Biochemist: The target is a bacterial RelE-family toxin from a toxin-antitoxin system, with this sequence: MNMKVVYSEVVESFIQKINSNDSGRLARTKEFFESYGFQIGPKYIKKIRESLWELRTGKIRLFLYIKGNIAFGVHILYKKSQKLPKKDIKLAVKRSETI

The starting binder is a nanobody: QVQLQESGGGLVQPGGSLRLSCAASGFTFSKYEMYWVRQAPEKGLEWVSTINSDGSVTYYKDSVKGRFTVSRDNAKNTLYLQMNSLKPEDAAQYYCAKPKTDDDDNPEPPLGNAYRGQGTQVTVSS

Predicted structure:
Amino acid sequence: MNMKVVYSEVVESFIQKINSNDSGRLARTKEFFESYGFQIGPKYIKKIRESLWELRTGKIRLFLYIKGNIAFGVHILYKKSQKLPKKDIKLAVKRSETI
Amino acid sequence: QVQLQESGGGLVQPGGSLRLSCAASGFTFSKYEMYWVRQAPEKGLEWVSTINSDGSVTYYKDSVKGRFTVSRDNAKNTLYLQMNSLKPEDAAQYYCAKPKTDDDDNPEPPLGNAYRGQGTQVTVSS
């Protein structure tokens, strides 16, 4: 649907340091989610817990705290395995509490 | 070489139906999820529908849900889009699209680096 993605300063800083292929893919996936919302399916947007989602694009995982049509990017990482590390989930939860 | 050839477009009245086909070659069709996208004049490319590699899972943009049905026949290397209850806003050039990668753990968005055919025109008369 009409989603709005807003990046925290931590996420913005990360994005500025990654290669252009990865940042470009992230930008296109962000636009895909902004345009169509949850219609895009769990391959791209997957629930972690109440209000906390992961946007998936290439090897990048972007944690979104979502309320209504606004999605706050609170944490971002390169995945190292099939599972999200517990520490990164905890960090995303902690950062979401300051929103 | 990846080749995609869309067909089945045409002129239809509002409320009418069309069935689009996409013949695929040059890759292992059954390995890849496939997309339908469309482009109206002077507009950007729009995602319409997704179907996973074995056809068991489908996704649609909201405005076509309930009216359009995506399907595939992996034995014939063919992707389909059944379009019912067509509206003027559905008029567009329709393309099937293949993603560059087939990796569920490393998703690629469908409107970026994807292969597309020449398209087939759908016109809905007023």
């Amino acid at each position: 649907m009409n989603m709005k993605v807003v990046y925290s300063e931590v996420v913005e800083s990360f994005i500025q340091k990654i290669n252009s292929n990865d940042s470009g893919r992230l930008a296109r996936t962000k636009e895909f989610f902004e345009s169509y919302g949850f219609q895009i399916g769990p391959k791209y947007i997957k629930k972690i817990r109440e209000s906390l989602w992961e946007l998936r694009t290439g090897k990048i995982r972007l944690f979104l705290y979502i309320k209504g049509n606004i999605a706050f990017g609170v944490h971002i990482l390169y995945k190292k395995s099939q599972k999200l590390p517990k520490k990164d989930i905890k960090l995303a939860v902690k950062r979401s509490e300051t929103i | 070489q990846v080749q995609l050839q869309e067909s089945g477009g045409g002129l239809v009245q509002p409320g009418g139906s069309l069935r689009l086909s996409c013949a695929a070659s040059g890759f292992t069709f059954s390995k890849y999820e496939m997309y339908w996208v469309r482009q109206a004049p002077e507009k950007g490319l729009e995602w319409v529908s997704t179907i996973n590699s074995d056809g068991s899972v489908t996704y649609y943009k909201d405005s076509v849900k309930g009216r359009f049905t995506v399907s595939r026949d992996n034995a014939k290397n063919t992707l389909y889009l059944q379009m019912n209850s067509l509206k003027p806003e559905d008029a567009a050039q329709y393309y099937c699209a293949k993603p560059k990668t087939d990796d569920d753990d490393n998703p690629e968005p469908p409107l970026g680096n994807a292969y597309r055919g020449q398209g087939t025109q759908v016109t809905v008369s007023s």

Structural biologist: Every structure and binding effect we discuss is predicted by computation, not measured.

Biochemist: Numbering sequentially along each chain, is predicted binding better after the binder substitution P109->L, or not?

Structural biologist: No, it's far worse, so the starting sequence remains the working design. This CDR3 proline rests against the target's helical residues R25, R28 and T29. Leucine reaches target F32 and Y44 but leaves R25, and the neighbouring binder residue E108 also stops packing there. The rigid proline ring may hold the loop against that helix.

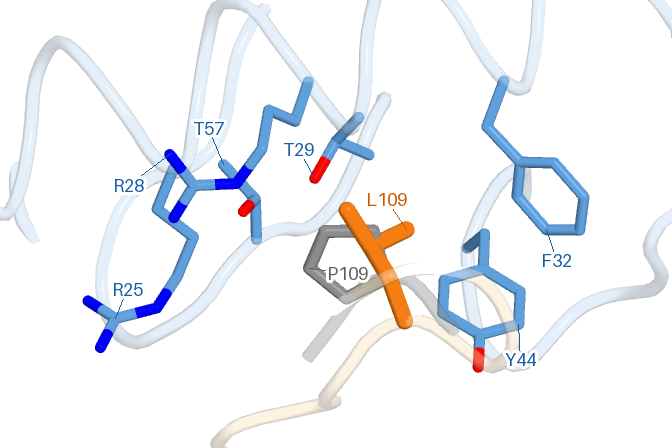
P109->L near target R25, R28, T29, F32 and Y44, with the old side chain gray, the new one orange and target residues blue. The close-ups each come from a single predicted structure, whose polar contacts are dashed; a bond that most other predictions lack is treated as absent in the text.

Biochemist: How does the mutant with Y32->N and N106->E bind compared with the working design?

Structural biologist: It is predicted to bind more tightly, and both substitutions carry forward. Binder position 32, in CDR1, has no consistent target contact either way. In CDR3, glutamate 106 keeps asparagine's contact with target G58 and extends to K59, while binder P107 picks up target T57. An acid may suit the nearby lysine, but neither substitution can be credited alone.

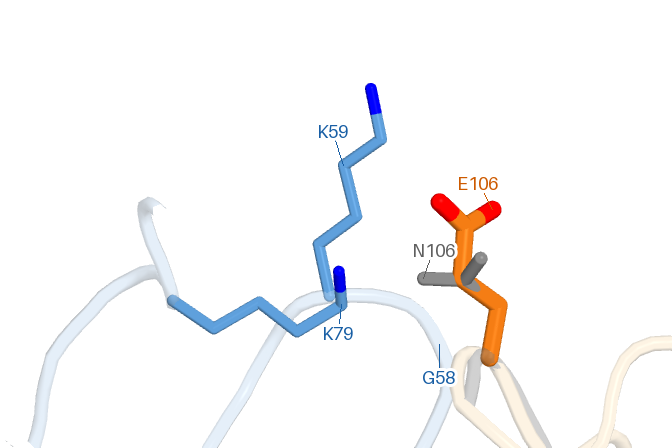
N106->E beside target G58, K59 and K79.

Biochemist: How does D104->I alter the interaction with the target?

Structural biologist: It leaves the predicted interaction about as strong, and the aspartate stays. CDR3's D104 makes a backbone hydrogen bond with target R56, whereas isoleucine only grazes K43 and R56. Binder Y35 gains a hydrogen bond to target K43, but binder E33 stops packing there and binder D62 lets go of target Q39. These shifts may roughly cancel.

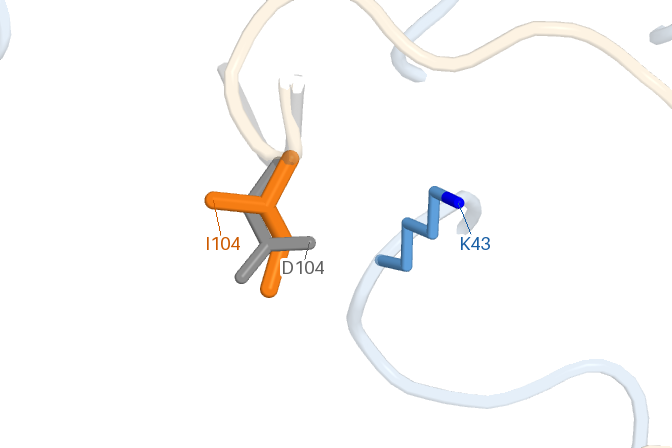
D104->I beside target K43.

Biochemist: How would binding shift if the binder took on P110->V?

Structural biologist: It would be expected to weaken, so the proline stays. Either residue at this CDR3 position lies against target F32, but with valine, binder P109 loses contact with target T29. I infer that proline shapes the loop as well as supplying a nonpolar surface.

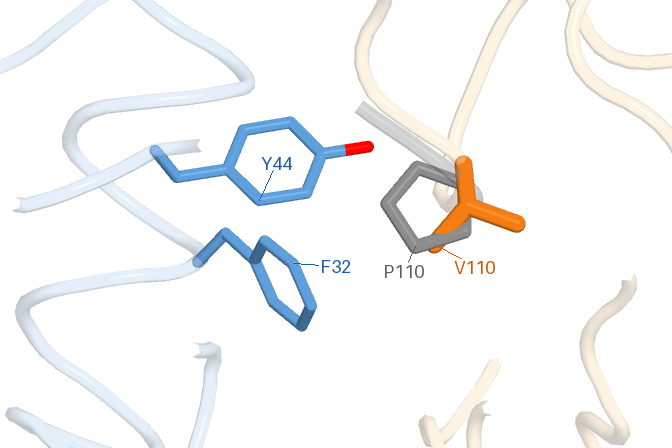
P110->V near target F32 and Y44.

Biochemist: Rate E33->D: helps, hurts, or neutral?

Structural biologist: It helps predicted binding and joins the working design. Both acids form a salt bridge from CDR1 to target K43, though the shorter aspartate no longer packs against it. That lysine now also gets a hydrogen bond from binder Y35 and a salt bridge from binder D102, while binder D105 loses its salt bridge to target R56. The shorter side chain may let more polar partners gather around the lysine.

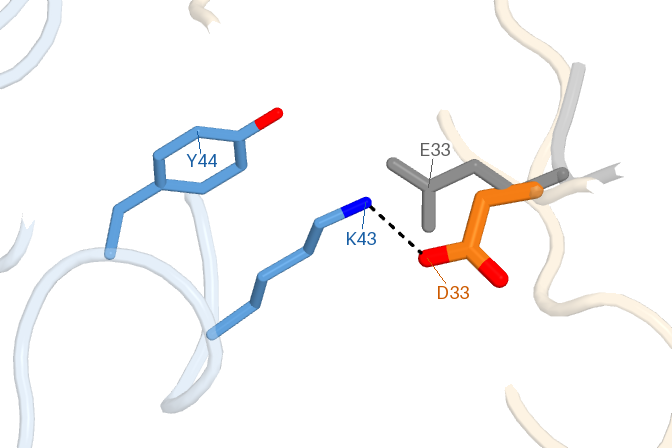
E33->D beside target K43 and Y44.

Biochemist: What is the expected affinity change for D105->W?

Structural biologist: A large predicted decrease, so the aspartate stays. D105 in CDR3 makes a backbone hydrogen bond with target R61, and both packs against and hydrogen-bonds to target Q82. The mutant cannot be placed reliably on the target, so its contacts are unknown. A bulky, uncharged ring probably suits this polar spot poorly.

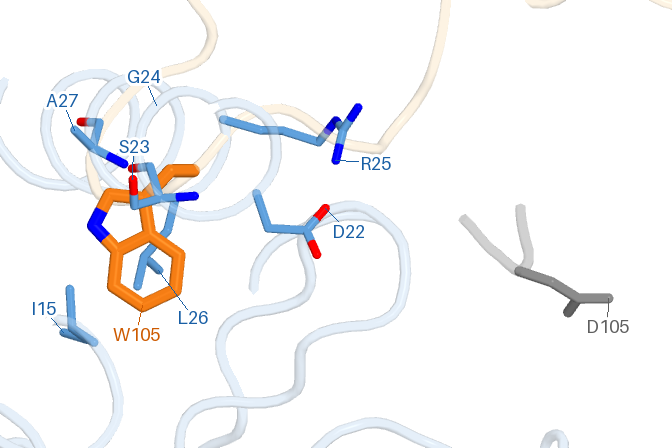
D105->W, overlaid on the earlier design's pose, with target I15 and D22 through A27.

Biochemist: Is predicted binding better after E108->V with G112->D?

Structural biologist: No, it's much worse, and neither is kept. CDR3's E108 forms salt bridges with target R25 and R28 and a backbone hydrogen bond with Y44, while binder G112 just brushes R28. No dependable binding arrangement emerges for the mutant. Valine cannot pair with arginine's charge, and aspartate might strain the loop where glycine fits, so either could be responsible.

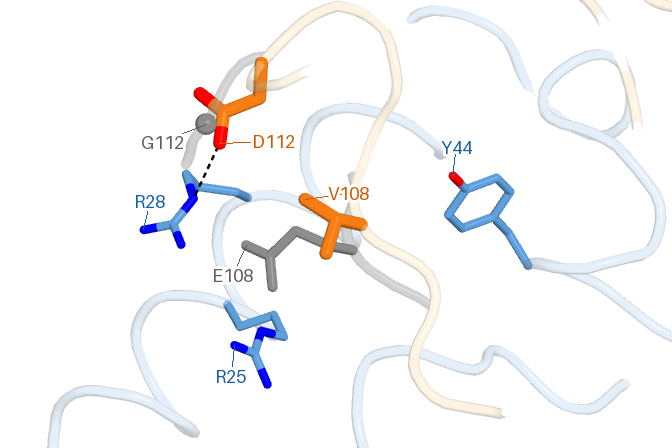
E108->V and G112->D with target R25, R28 and Y44.

Biochemist: Describe how the mutant with D102->W and D104->R binds compared with the working design.

Structural biologist: It is predicted to bind far more weakly, so both CDR3 aspartates remain. D102 pairs with target K43, and D104 has its backbone hydrogen bond with target R56. The mutant's placement is uncertain, but exchanging acids for bulk and positive charge plausibly works against this basic surface.

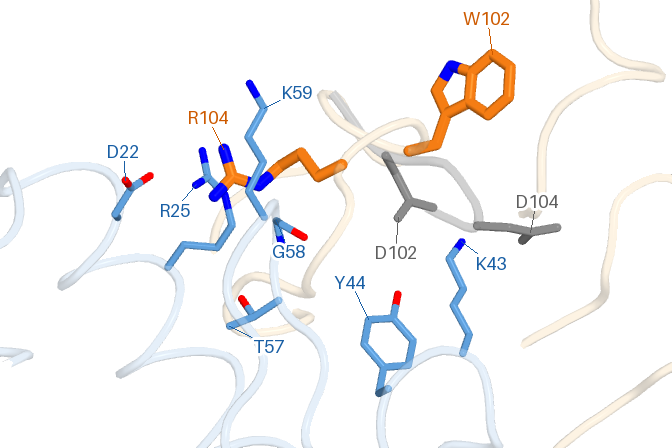
D102->W and D104->R, overlaid on the earlier design's pose, with target R25, K43, Y44 and T57 through K59.

Biochemist: State how E106->D, P107->I, P110->G and G112->P together alter the interaction.

Structural biologist: The predicted interaction is greatly diminished, and the set is dropped. In the working design, E106 lies against target G58 and K59, P110 meets target F32, and G112 skims target R28. Binder P107 nestles among target K43, Y44 and R56, its backbone hydrogen-bonded to that of G58. The mutant gives no trustworthy complex. Relocating prolines and glycines may reshape CDR3, though no single cause is separable.

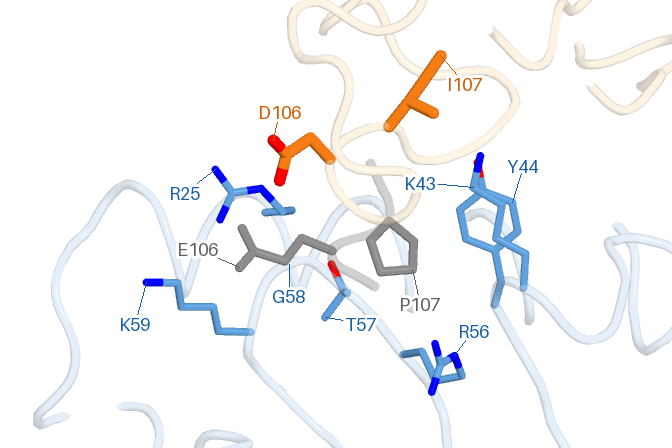
P107->I and E106->D, overlaid on the earlier design's pose, with target K43, Y44 and R56 through K59.

Biochemist: How would binding shift with D103->Y and P110->D?

Structural biologist: It is expected to weaken sharply, so neither carries forward. Within CDR3, D103 only brushes target K43, while P110 packs against target F32. The new contacts can't be assigned with confidence. Aspartate seems a poor partner for a phenyl ring, but replacing an acid with tyrosine near the lysine could also cost something.

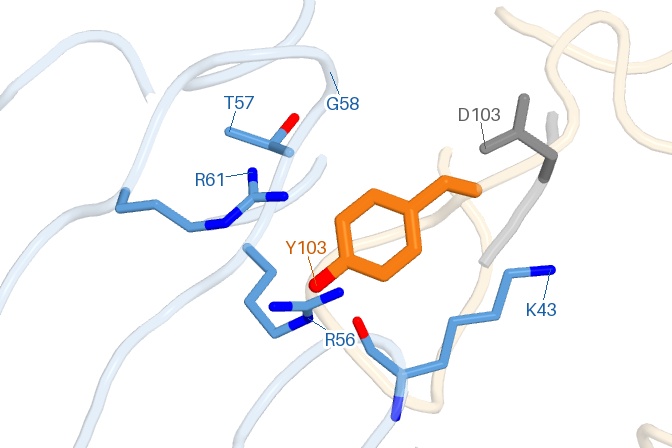
D103->Y, overlaid on the earlier design's pose, with target K43, R56, G58 and R61.

Biochemist: How do you rate D102->V with P109->H: helpful, harmful or neutral?

Structural biologist: Very harmful to predicted binding, so the working design stands. Valine trades the salt bridge with target K43 for packing against R25. Histidine leaves target T29, hydrogen-bonds to the R28 backbone and reaches F32 and Y44, and binder L111 also meets F32. However, binder D104 and D105 lose their backbone hydrogen bonds with target R56 and R61, and binder E106 leaves target K59. As with leucine, a larger residue at 109 may gain local contacts while displacing other parts of CDR3, although valine could share the blame.

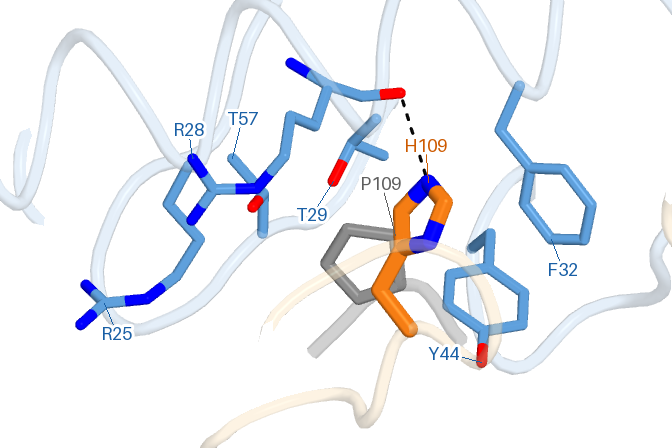
P109->H near target R25, R28, T29, F32 and Y44.

Biochemist: What affinity change is expected for Y59->F, D104->L, E106->Q and P110->D together?

Structural biologist: A steep predicted decrease, and none is retained. Binder Y59, in CDR2, rests on the target loop at G41 and P42, while the original CDR3 residues engage target R56, G58, K59 and F32. Without a reliable model of the mutant complex, the cause is unclear. Aspartate at 110 is again a suspect, so this says little about the tyrosine's hydroxyl.

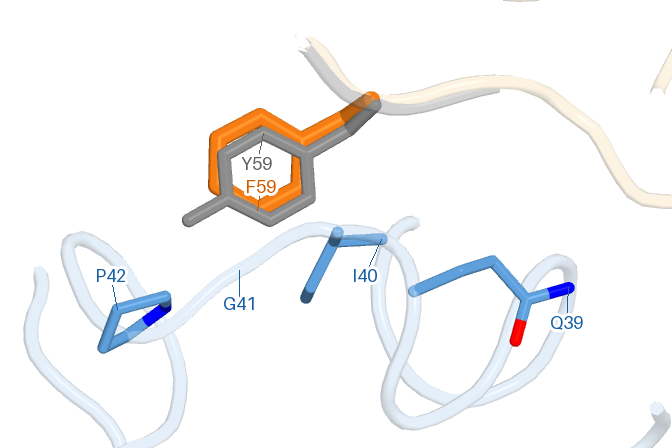
Y59->F, overlaid on the earlier design's pose, with target Q39, I40, G41 and P42.

Biochemist: Is predicted binding better after Y59->I, D103->S, D105->Q and E106->L?

Structural biologist: No, it's far worse, and the working design is unchanged. The mutant loses the aromatic ring lying on target G41 and P42, along with CDR3 acids near target K43, R61 and K59. It has no convincing placement on the target. Poorer charge matching and the loss of a flat packing surface are both plausible reasons.

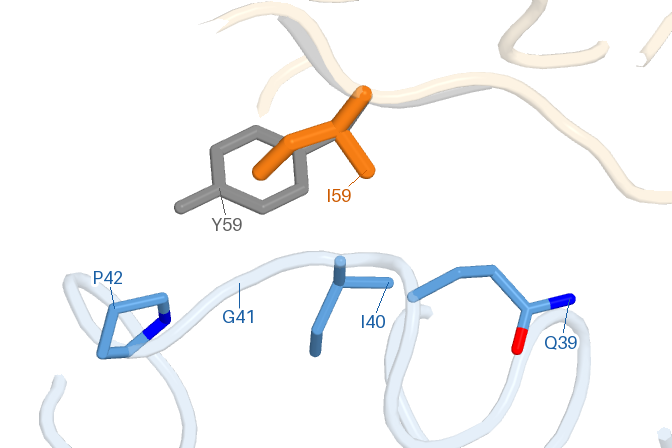
Y59->I, overlaid on the earlier design's pose, with target Q39 through P42.

Biochemist: How does the mutant with V57->S, P99->T, T101->G and E106->N compare with the working design?

Structural biologist: It is predicted to bind more tightly, and all four carry forward. Binder positions 57, in CDR2, and 99, in CDR3, make no lasting target contact before or after. Glycine 101 gives up threonine's glancing contact with target R25, and the restored asparagine 106 keeps target G58 but leaves K59. Meanwhile, binder L111 settles against target Y36. The substituted residues' own contacts don't explain the gain, which may come from a change in loop shape.

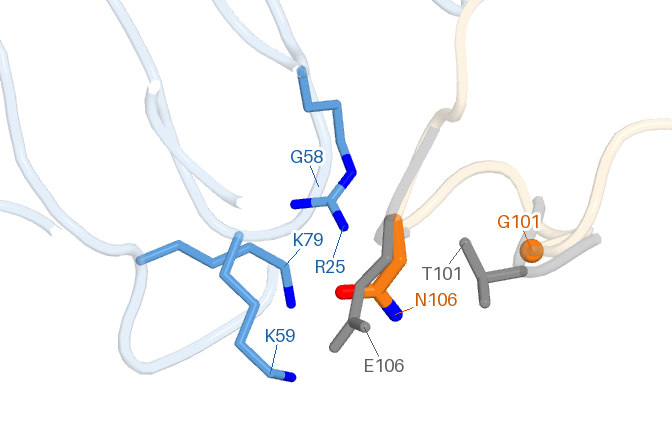
E106->N and T101->G with target R25, G58, K59 and K79.

Biochemist: How do D105->N and P110->A alter the interaction?

Structural biologist: The computed interaction is much diminished, so both are discarded. Binder D105 has its backbone hydrogen bond with target R61, and binder P110 sits against target F32, but the mutant's contacts remain unresolved. Asparagine keeps aspartate's size without its charge, and alanine frees the backbone that proline restrains. Either loss could matter.

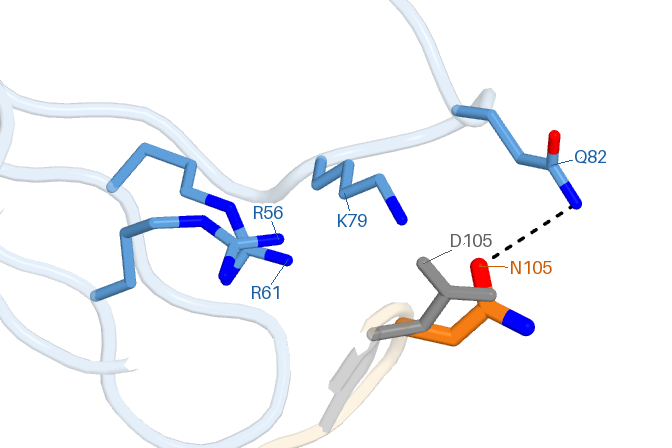
D105->N with target R56, R61, K79 and Q82.

Biochemist: How would binding shift if the binder took on D33->E, D105->E, P110->E and L111->I?

Structural biologist: It is predicted to weaken greatly, so none is adopted. The existing residues meet target K43, R61, F32 and Y36, respectively, and the mutant yields no credible bound arrangement. It undoes the favorable shortening at 33, lengthens the acid at 105 and puts charge at a nonpolar contact. Their shares are unknown, but extra negative charge is evidently not enough for this basic surface.

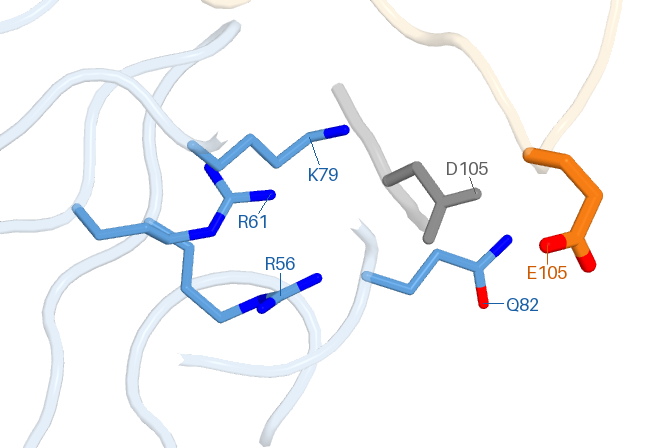
D105->E, overlaid on the earlier design's pose, with target R56, R61, K79 and Q82.

Biochemist: Does Y35->F help or hurt, or is it neutral?

Structural biologist: It is roughly neutral in the prediction, and tyrosine stays. This CDR1 residue hydrogen-bonds to target K43 and Y44. Phenylalanine, lacking the hydroxyl, hardly reaches them, and binder L111 loses its packing against target Y36. Those losses don't explain an unchanged outcome, though the hydrogen bonds may offer little advantage over bonds to water.

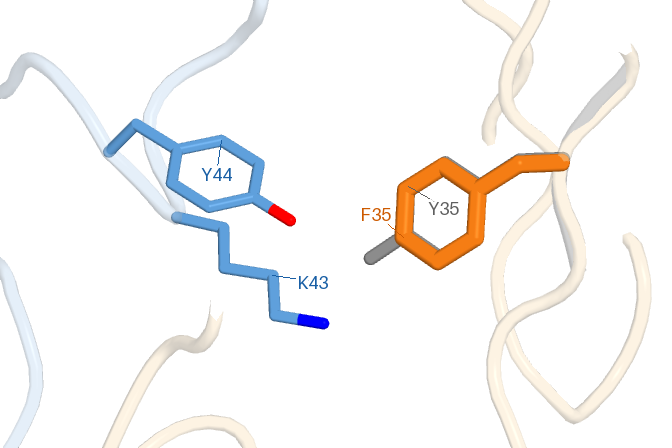
Y35->F beside target K43 and Y44.

Biochemist: Which design ranks best overall?

Structural biologist: The one carrying Y32->N, E33->D, V57->S, P99->T and T101->G, with the original asparagine at 106. It is predicted to bind far better than the start, with a confidently modelled interface. Its sequence is: QVQLQESGGGLVQPGGSLRLSCAASGFTFSKNDMYWVRQAPEKGLEWVSTINSDGSSTYYKDSVKGRFTVSRDNAKNTLYLQMNSLKPEDAAQYYCAKTKGDDDDNPEPPLGNAYRGQGTQVTVSS

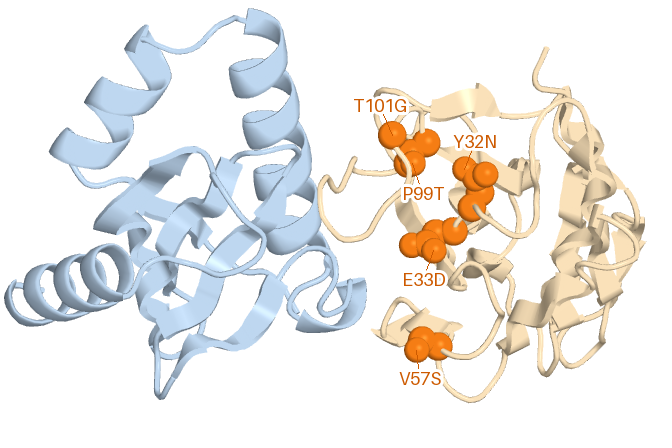
The whole final complex, with the target pale blue, the binder pale orange and side chains that differ from the start as orange spheres.

Biochemist: What does this target want from a binder?

Structural biologist: The predictions favor a CDR3 that combines well-placed acids with compact, rigid residues. Binder P107 fits among target K43, Y44, R56 and G58, while P109 and P110 lie along the target helix from R25 to F32. Single substitutions support proline at 109 and 110, aspartate over tryptophan at 105, and aspartate over glutamate at 33, opposite target K43. Binder E108 pairs with target R25, though the evidence for it and for P107 comes from combined substitutions.

Around that core, the binder's framework W47 packs against target F32, Y36, Q39 and I40, its L111 against Y36, and its Y59 against G41 and P42. That suggests aromatic or nonpolar side chains there, although none is varied alone. Binder position 104 tolerates isoleucine, 35 tolerates phenylalanine, and both asparagine and glutamate at 106 appear in improved designs. The predictions argue against bulk at 105 or 109 and replacing proline at 110, and, less directly, against stripping acids from CDR3 wholesale.